# Fitting a Helical Minibinder to the Surface of YjhB

Let's begin with the surface our binder covers. It takes in one face of a helix, the neighboring strands and the loops around them, and it mixes acidic side chains with hydrophobic ones and exposed histidines. It belongs to YjhB, a NUDIX-family ADP-ribose pyrophosphatase from Bacillales.

Here is the target: MGYVENLRRLVGKETVILVGALVIAENDEGRILLQERTNPPGSWSFPGGLMELGETAEETAVRETLEETGLHAGGLHLFNVYSGEDTFVIAPNGDPFYCVIVAYTADHLEGTIQPDPNESASVAFLDPSALPETIVDGQQAVMKEYLRSRHSIDT

And here is the starting binder, 64 residues long, which meets it with two helices: MEYFDFDFDDYDFDGMTAEEFVYIVREFFGSLRAMRRDGASFEELAELRAQYREFDARYLAARA

Here is the predicted structure of the unmutated complex.
């Protein structure tokens, strides 16, 4: 039983603040690593998850990426931190929270995609020009800002 | 408790495969979780994290 589950047992349906970390990574073709979630089905997210007690945000980002996709994301650099009203989430079980999102870019990805079937319906490198419309709530700003930053480097 | 310990002089970064690298990284994060569970000090955890960052950087540099 992890920190989030134990906290929820203590606070019930009260709105809380939780901290998550995610990875923005590309393959050599410039396609972005995303996972299709099993719950809710049909939604896509960056690899990542909620921090456990004692973890650094980098540690969370690497751990969750390994667990969800089978890939190691290395050489992490802080991209941005997202917080406030736009990060409000109601979990599938009805638990409300604001998620502080610590987003990292990764310099390299290693290994072979091995999705965790309990969490991911699929894992894929997706073309940034043809991204799925159903990015999970709270991560649309991350994707939008990341794509904008790619353009400014090239221009 | 037995924790993963790095001696970077023992690794052939030029010859390391991606599979070997990922295996070692998984052992690293397994050790961090075990040390934290067992009450390791901030300094002990910070040292292991620094070793991971150096290991990762050396692997990446060998591919440059």
């Amino acid at each position: 039983m992890g920190y989030v589950e134990n906290l929820r047992r203590l606070v019930g349906k009260e709105t809380v603040i939780l901290v998550g970390a995610l990875v923005i990574a590309e393959n050599d073709e410039g396609r972005i690593l995303l996972q299709e979630r099993t719950n809710p089905p049909g939604s896509w997210s960056f690899p990542g998850g909620l921090m456990e007690l004692g973890e650094t945000a980098e540690e969370t980002a690497v751990r969750e990426t390994l667990e969800e996709t089978g890939l190691h994301a290395g050489g992490l650099h802080l991209f941005n931190v997202y917080s406030g009203e736009d990060t409000f989430v109601i979990a599938p079980n009805g638990d409300p929270f604001y998620c502080v999102i610590v987003a990292y870019t990764a310099d390299h990805l290693e290994g072979t995609i091995q999705p965790d079937p309990n969490e991911s319906a699929s894992v894929a490198f997706l073309d940034p020009s043809a991204l799925p419309e159903t990015i999970v709530d709270g991560q649309q700003a991350v994707m939008k800002e990341y794509l904008r930053s790619r353009h400014s480097i090239d221009t | 408790m037995e924790y993963f310990d790095f001696d970077f002089d023992d690794y052939d970064f030029d010859g390391m495969t991606a599979e070997e690298f990922v295996y070692i990284v998984r052992e690293f994060f397994g050790s961090l979780r075990a040390m934290r569970r067992d009450g390791a000090s901030f300094e002990e955890l910070a040292e292991l994290r620094a070793q991971y960052r150096e290991f990762d950087a050396r692997y990446l540099a060998a591919r440059a």

Every structure and verdict here comes from prediction, with nothing measured. In each trial, a script makes one or more swaps in the best design so far, which we'll call the reference.

## Trial 1: Y52N and D56L

We start in the binder's second helix with Y52N and D56L, and predicted affinity is far lower. Binder Y52 and D56 both hydrogen-bond to target H72, and D56 also bonds to target H108 and the backbone of G75. Asparagine is much shorter than tyrosine, and leucine's side chain cannot hydrogen-bond, so that network probably suffers. The variant has no reliable placement, and we can't divide the blame.

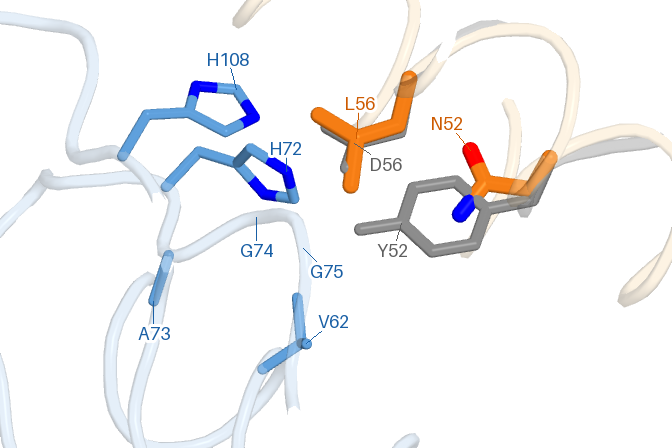
D56L and Y52N are overlaid on the earlier pose near target H72, G75 and H108, with old side chains gray, new ones orange and target residues blue. Dashes in these pictures mark polar contacts in a single prediction; the text goes by what most predictions agree on, which may be fewer bonds.

## Trial 2: L32H and D56F

Together, L32H and D56F are predicted to diminish binding. Binder L32, in the first helix, rests against target E59, while D56 makes hydrogen bonds that phenylalanine cannot. Either swap could be responsible, since the model can't place this variant with confidence. We keep the starting design.

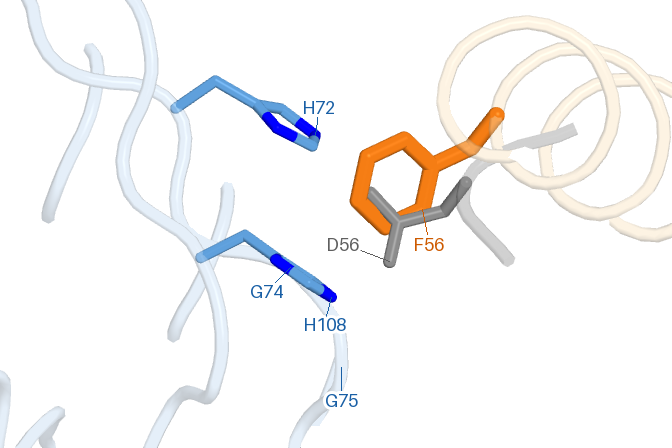
D56F is shown beside target H72, G74, G75 and H108.

## Trial 3: V22I

With V22I, in the first helix, predicted binding is essentially unchanged. The binder's valine touches target E110, and isoleucine, one carbon larger, also reaches L66 and H72. Elsewhere, though, binder F29 loses its contact with target E59, so gains and losses may cancel. The swap is not kept.

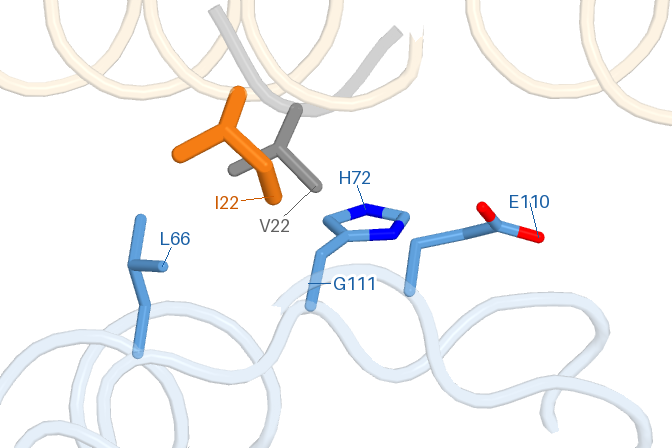
V22I appears among target L66, H72, E110 and G111.

## Trial 4: R36L and R49K

Now take R36L and R49K, one in each helix: predicted affinity is far higher. Before, both binder arginines form salt bridges with target E59 and hydrogen-bond to the backbone of target G54. Afterward, K49 retains both interactions, while L36 lies against the target's loop at L53 and G54.

Perhaps one positive charge is enough for that glutamate, and the loop prefers a hydrophobic neighbor. Neither swap is tested alone, and both enter the new reference.

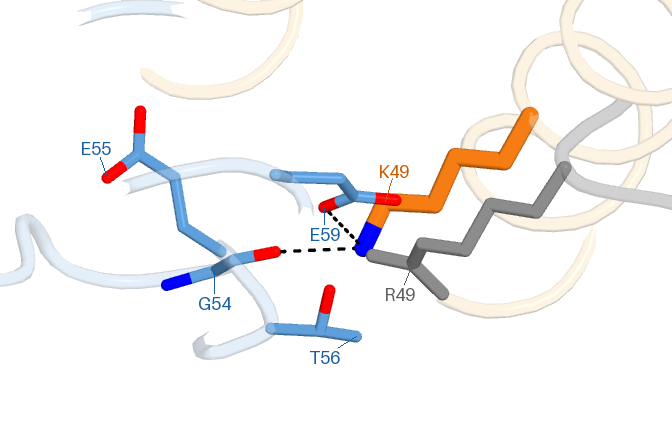
R49K is shown with target G54, E55, T56 and E59.

## Trial 5: D56N

D56N leaves predicted binding about the same. In this reference, binder D56 only grazes target H72, and the similarly sized asparagine does likewise. The negative charge seems to contribute little at this reach, and aspartate stays.

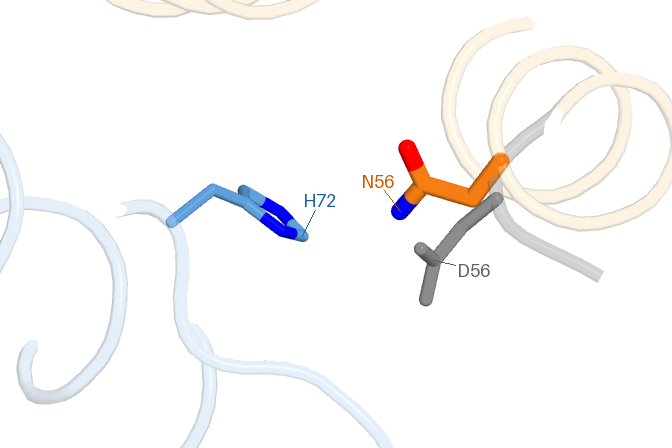
D56N is drawn next to target H72.

## Trial 6: F21Y

F21Y adds a single hydroxyl in the first helix, and the design is far less likely to bind, by the model. Binder F21 nestles against target H72 and E110, whereas the tyrosine variant finds no dependable pose. The hydroxyl may lack room, or be costly to bury. We keep phenylalanine.

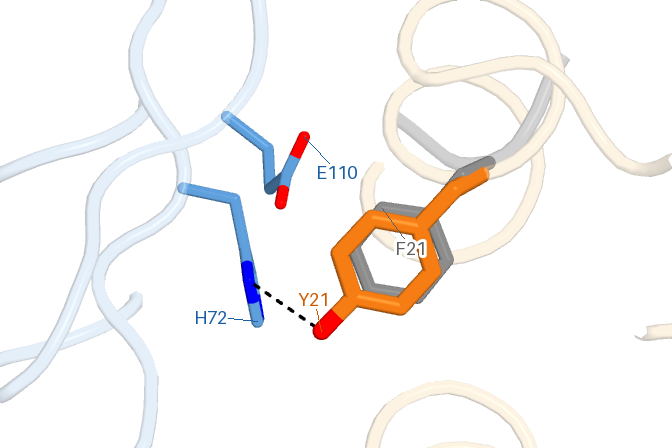
F21Y is shown with target H72 and E110.

## Trial 7: Y59K

After Y59K, late in the second helix, predicted binding is greatly reduced. Binder Y59 both lies against target E110 and hydrogen-bonds to it. You might expect lysine to suit a glutamate, yet no convincing complex emerges. Opposite charge apparently can't replace the ring and its hydroxyl, so tyrosine stays.

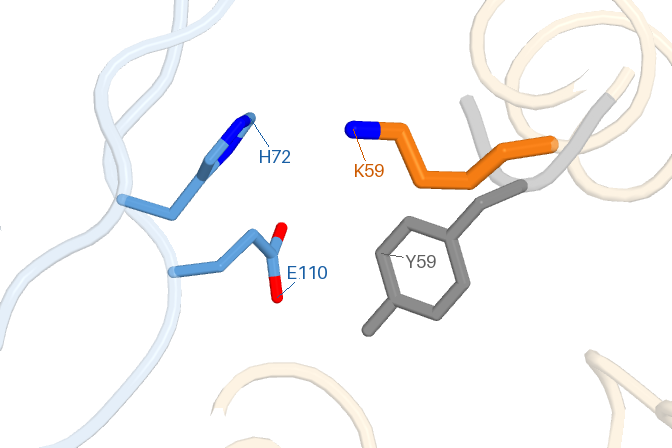
Y59K is superimposed on the earlier pose beside target H72 and E110.

## Trial 8: K49H

K49H is far inferior by the score. Binder K49 pairs with target E59 and bonds to the backbone of target G54. Histidine is shorter and mostly uncharged at neutral pH, so it probably can't do both jobs, although its pose is too uncertain to check. Lysine remains.

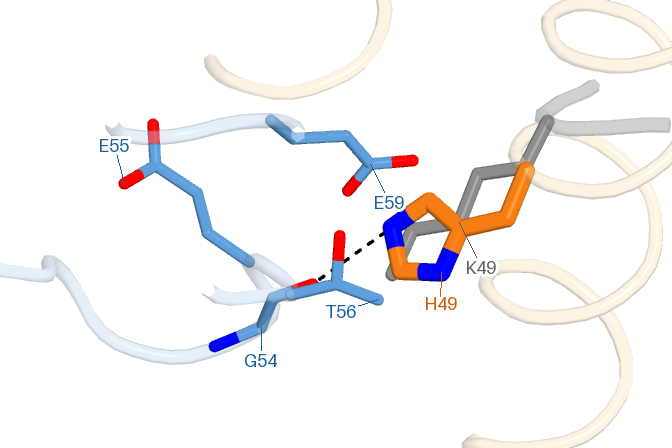
K49H appears near target G54 and E59.

## Trial 9: L32Y

L32Y is predicted to diminish binding sharply. Binder L32 only brushes target E59. Tyrosine reaches target E55, but binder L36 loses its contact with target L53. The bulkier ring may therefore disturb the neighboring fit against the loop, and we retain leucine.

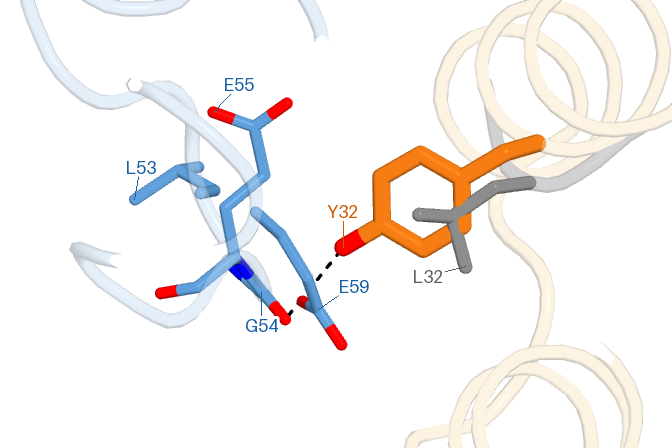
L32Y is shown with target L53, G54, E55 and E59.

## Trial 10: V22I and L36M

Combine V22I with L36M, and predicted binding is improved. Binder V22 makes only glancing contacts in this reference, while I22 settles against target L66 and H72. Binder M36 covers target L53 and G54, just as leucine does.

The gain might reflect fuller packing at 22, methionine's flexibility, or both. V22I alone makes little difference in trial 3, but that is another background, so the credit stays open. Both swaps carry forward.

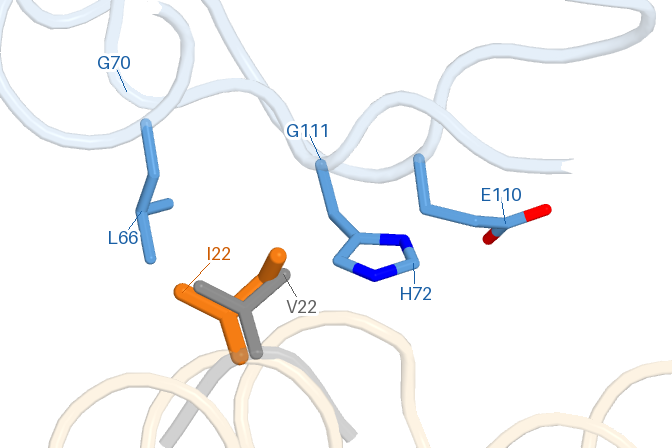
V22I is drawn with target L66, G70, H72 and E110.

## Trial 11: I22K and Y52F

With I22K and Y52F, predicted affinity is much lower. Binder K22 still touches target L66, and exchanges the H72 contact for hydrogen bonds to target Q114 and the G70 backbone. Binder F52 lacks the hydroxyl that bonds to target H72. Binder F21, V25 and R26 each lose a contact too, so the new bonds seem not to pay for the disturbed packing. Neither swap is kept.

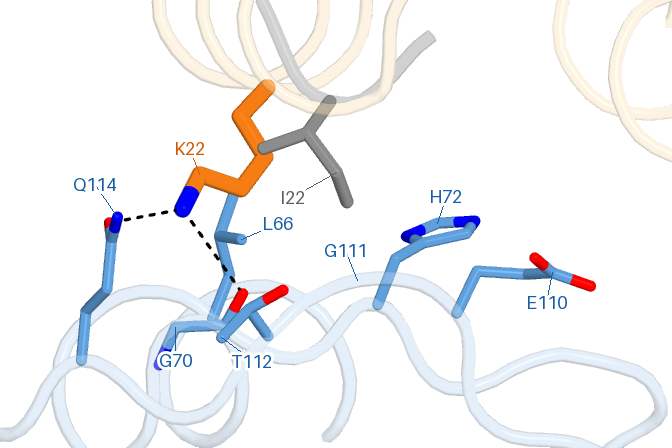
I22K appears among target L66, G70, H72 and Q114.

## Trial 12: F21Q and L32D

F21Q and L32D give a design that is far inferior by the score. The binder adopts a different pose, and Q21 has no lasting contact in place of the ring's hold on target H72 and E110. Position 32 leaves the fringe of target E55 and E59 for V89 and I90, where its aspartate bonds to the I90 backbone but sits near the like charge of target D137. Losing two hydrophobic side chains plausibly undermines the original fit. The reference stands.

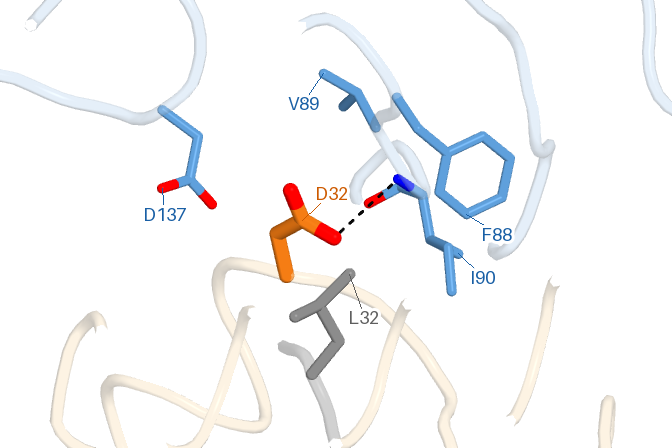
L32D is shown near target V89, I90 and D137, with the old binder laid onto the new pose.

## Trial 13: D56E

D56E is predicted to boost binding. Where the binder's aspartate hardly reaches target H72, glutamate rests against it and forms a hydrogen bond. The charge is the same, so the extra methylene likely helps by adding reach. Meanwhile, binder V25 gains contact with target L66, and binder I22 loses its packing against L66 and H72. This becomes our reference.

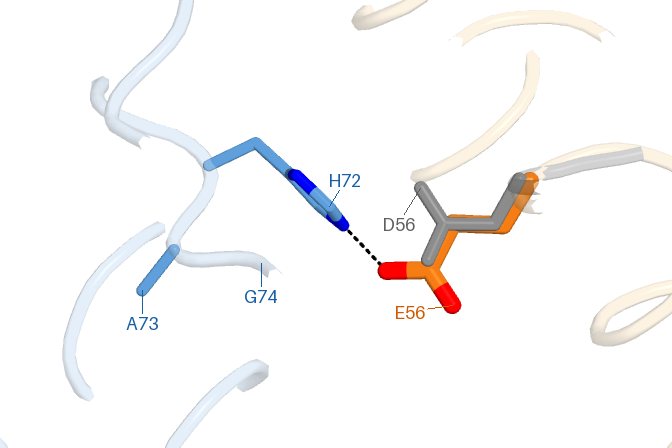
D56E is drawn beside target H72, A73 and G74.

## Trial 14: Y52A

Y52A removes an entire ring, and predicted binding is roughly unchanged. By now, binder Y52 only skims target V62 and H72, and alanine makes no consistent contact. Binder F21 also loses touch with target E110, at little apparent cost. The tyrosine looks dispensable in this background, but the reference stays as it is.

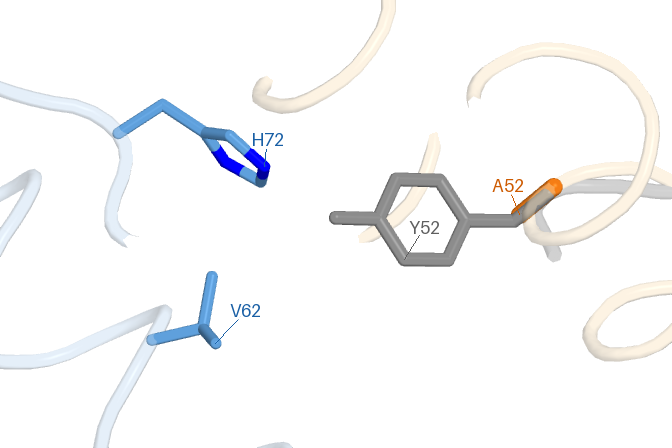
Y52A is shown with target V62 and H72.

## Trial 15: F21Q and K49H

Pairing F21Q with K49H makes the design much less likely to bind, by the model. These swaps remove the ring that meets target H72 and E110, along with the lysine that holds target G54 and E59. No trustworthy pose results. K49H is already damaging alone in trial 8, so we can't tell what F21Q adds. Both are discarded.

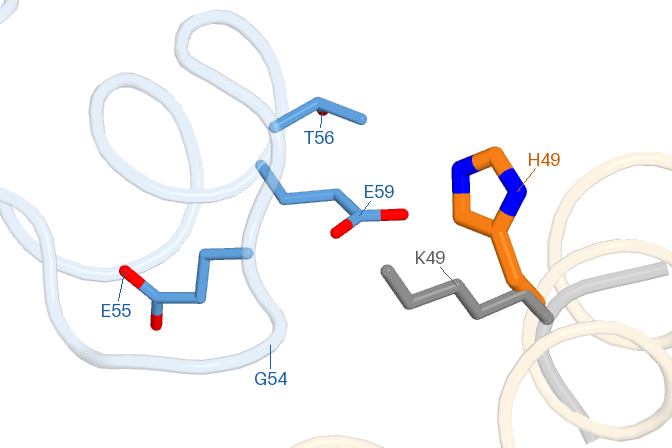
K49H is overlaid on the earlier pose near target G54 and E59.

## Trial 16: E56I

With E56I, predicted affinity is lower. The binder's isoleucine still touches target H72 but cannot make glutamate's hydrogen bond. That loss is the likely cost, even though binder I22 regains contact with target L66. Glutamate stays.

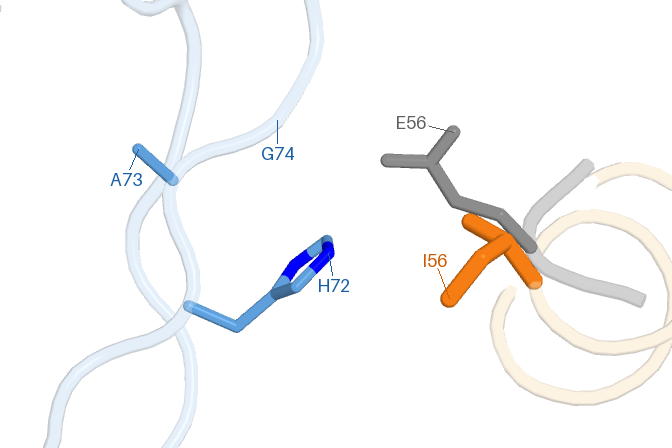
E56I appears beside target H72, A73 and G74.

## What this target wants

The best design overall is the one from trial 13. It carries V22I, R36M, R49K and D56E relative to the start, its predicted affinity is far higher, and its interface is modelled with confidence.

Here is its sequence: MEYFDFDFDDYDFDGMTAEEFIYIVREFFGSLRAMMRDGASFEELAELKAQYREFEARYLAARA

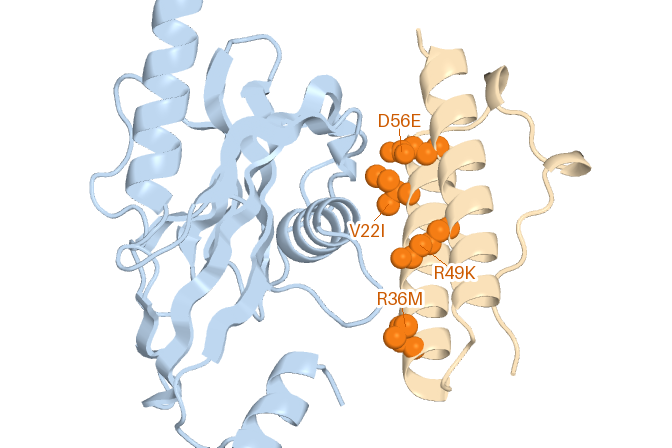
The whole final complex shows the target in pale blue and the binder in pale orange, with side chains that differ from the start as orange spheres.

On the target's strands, the predictions favor three binder residues around H72 and E110: phenylalanine at 21, tyrosine at 59, and a hydrogen-bonding side chain with glutamate's reach at 56. Binder V25, R26 and F29 cover the target's helix, although no swap tests them.

Around target L53, G54 and E59, the predictions favor lysine at binder position 49, supplying a salt bridge and a backbone hydrogen bond, together with a hydrophobic methionine or leucine at 36. Binder position 22 accepts valine or isoleucine, and 52 tolerates alanine with E56 in place.

They argue against tyrosine at binder positions 21 or 32, histidine at 49, isoleucine at 56 and lysine at 59. In the model, this surface rewards snug packing and a few polar groups long enough to reach their partners.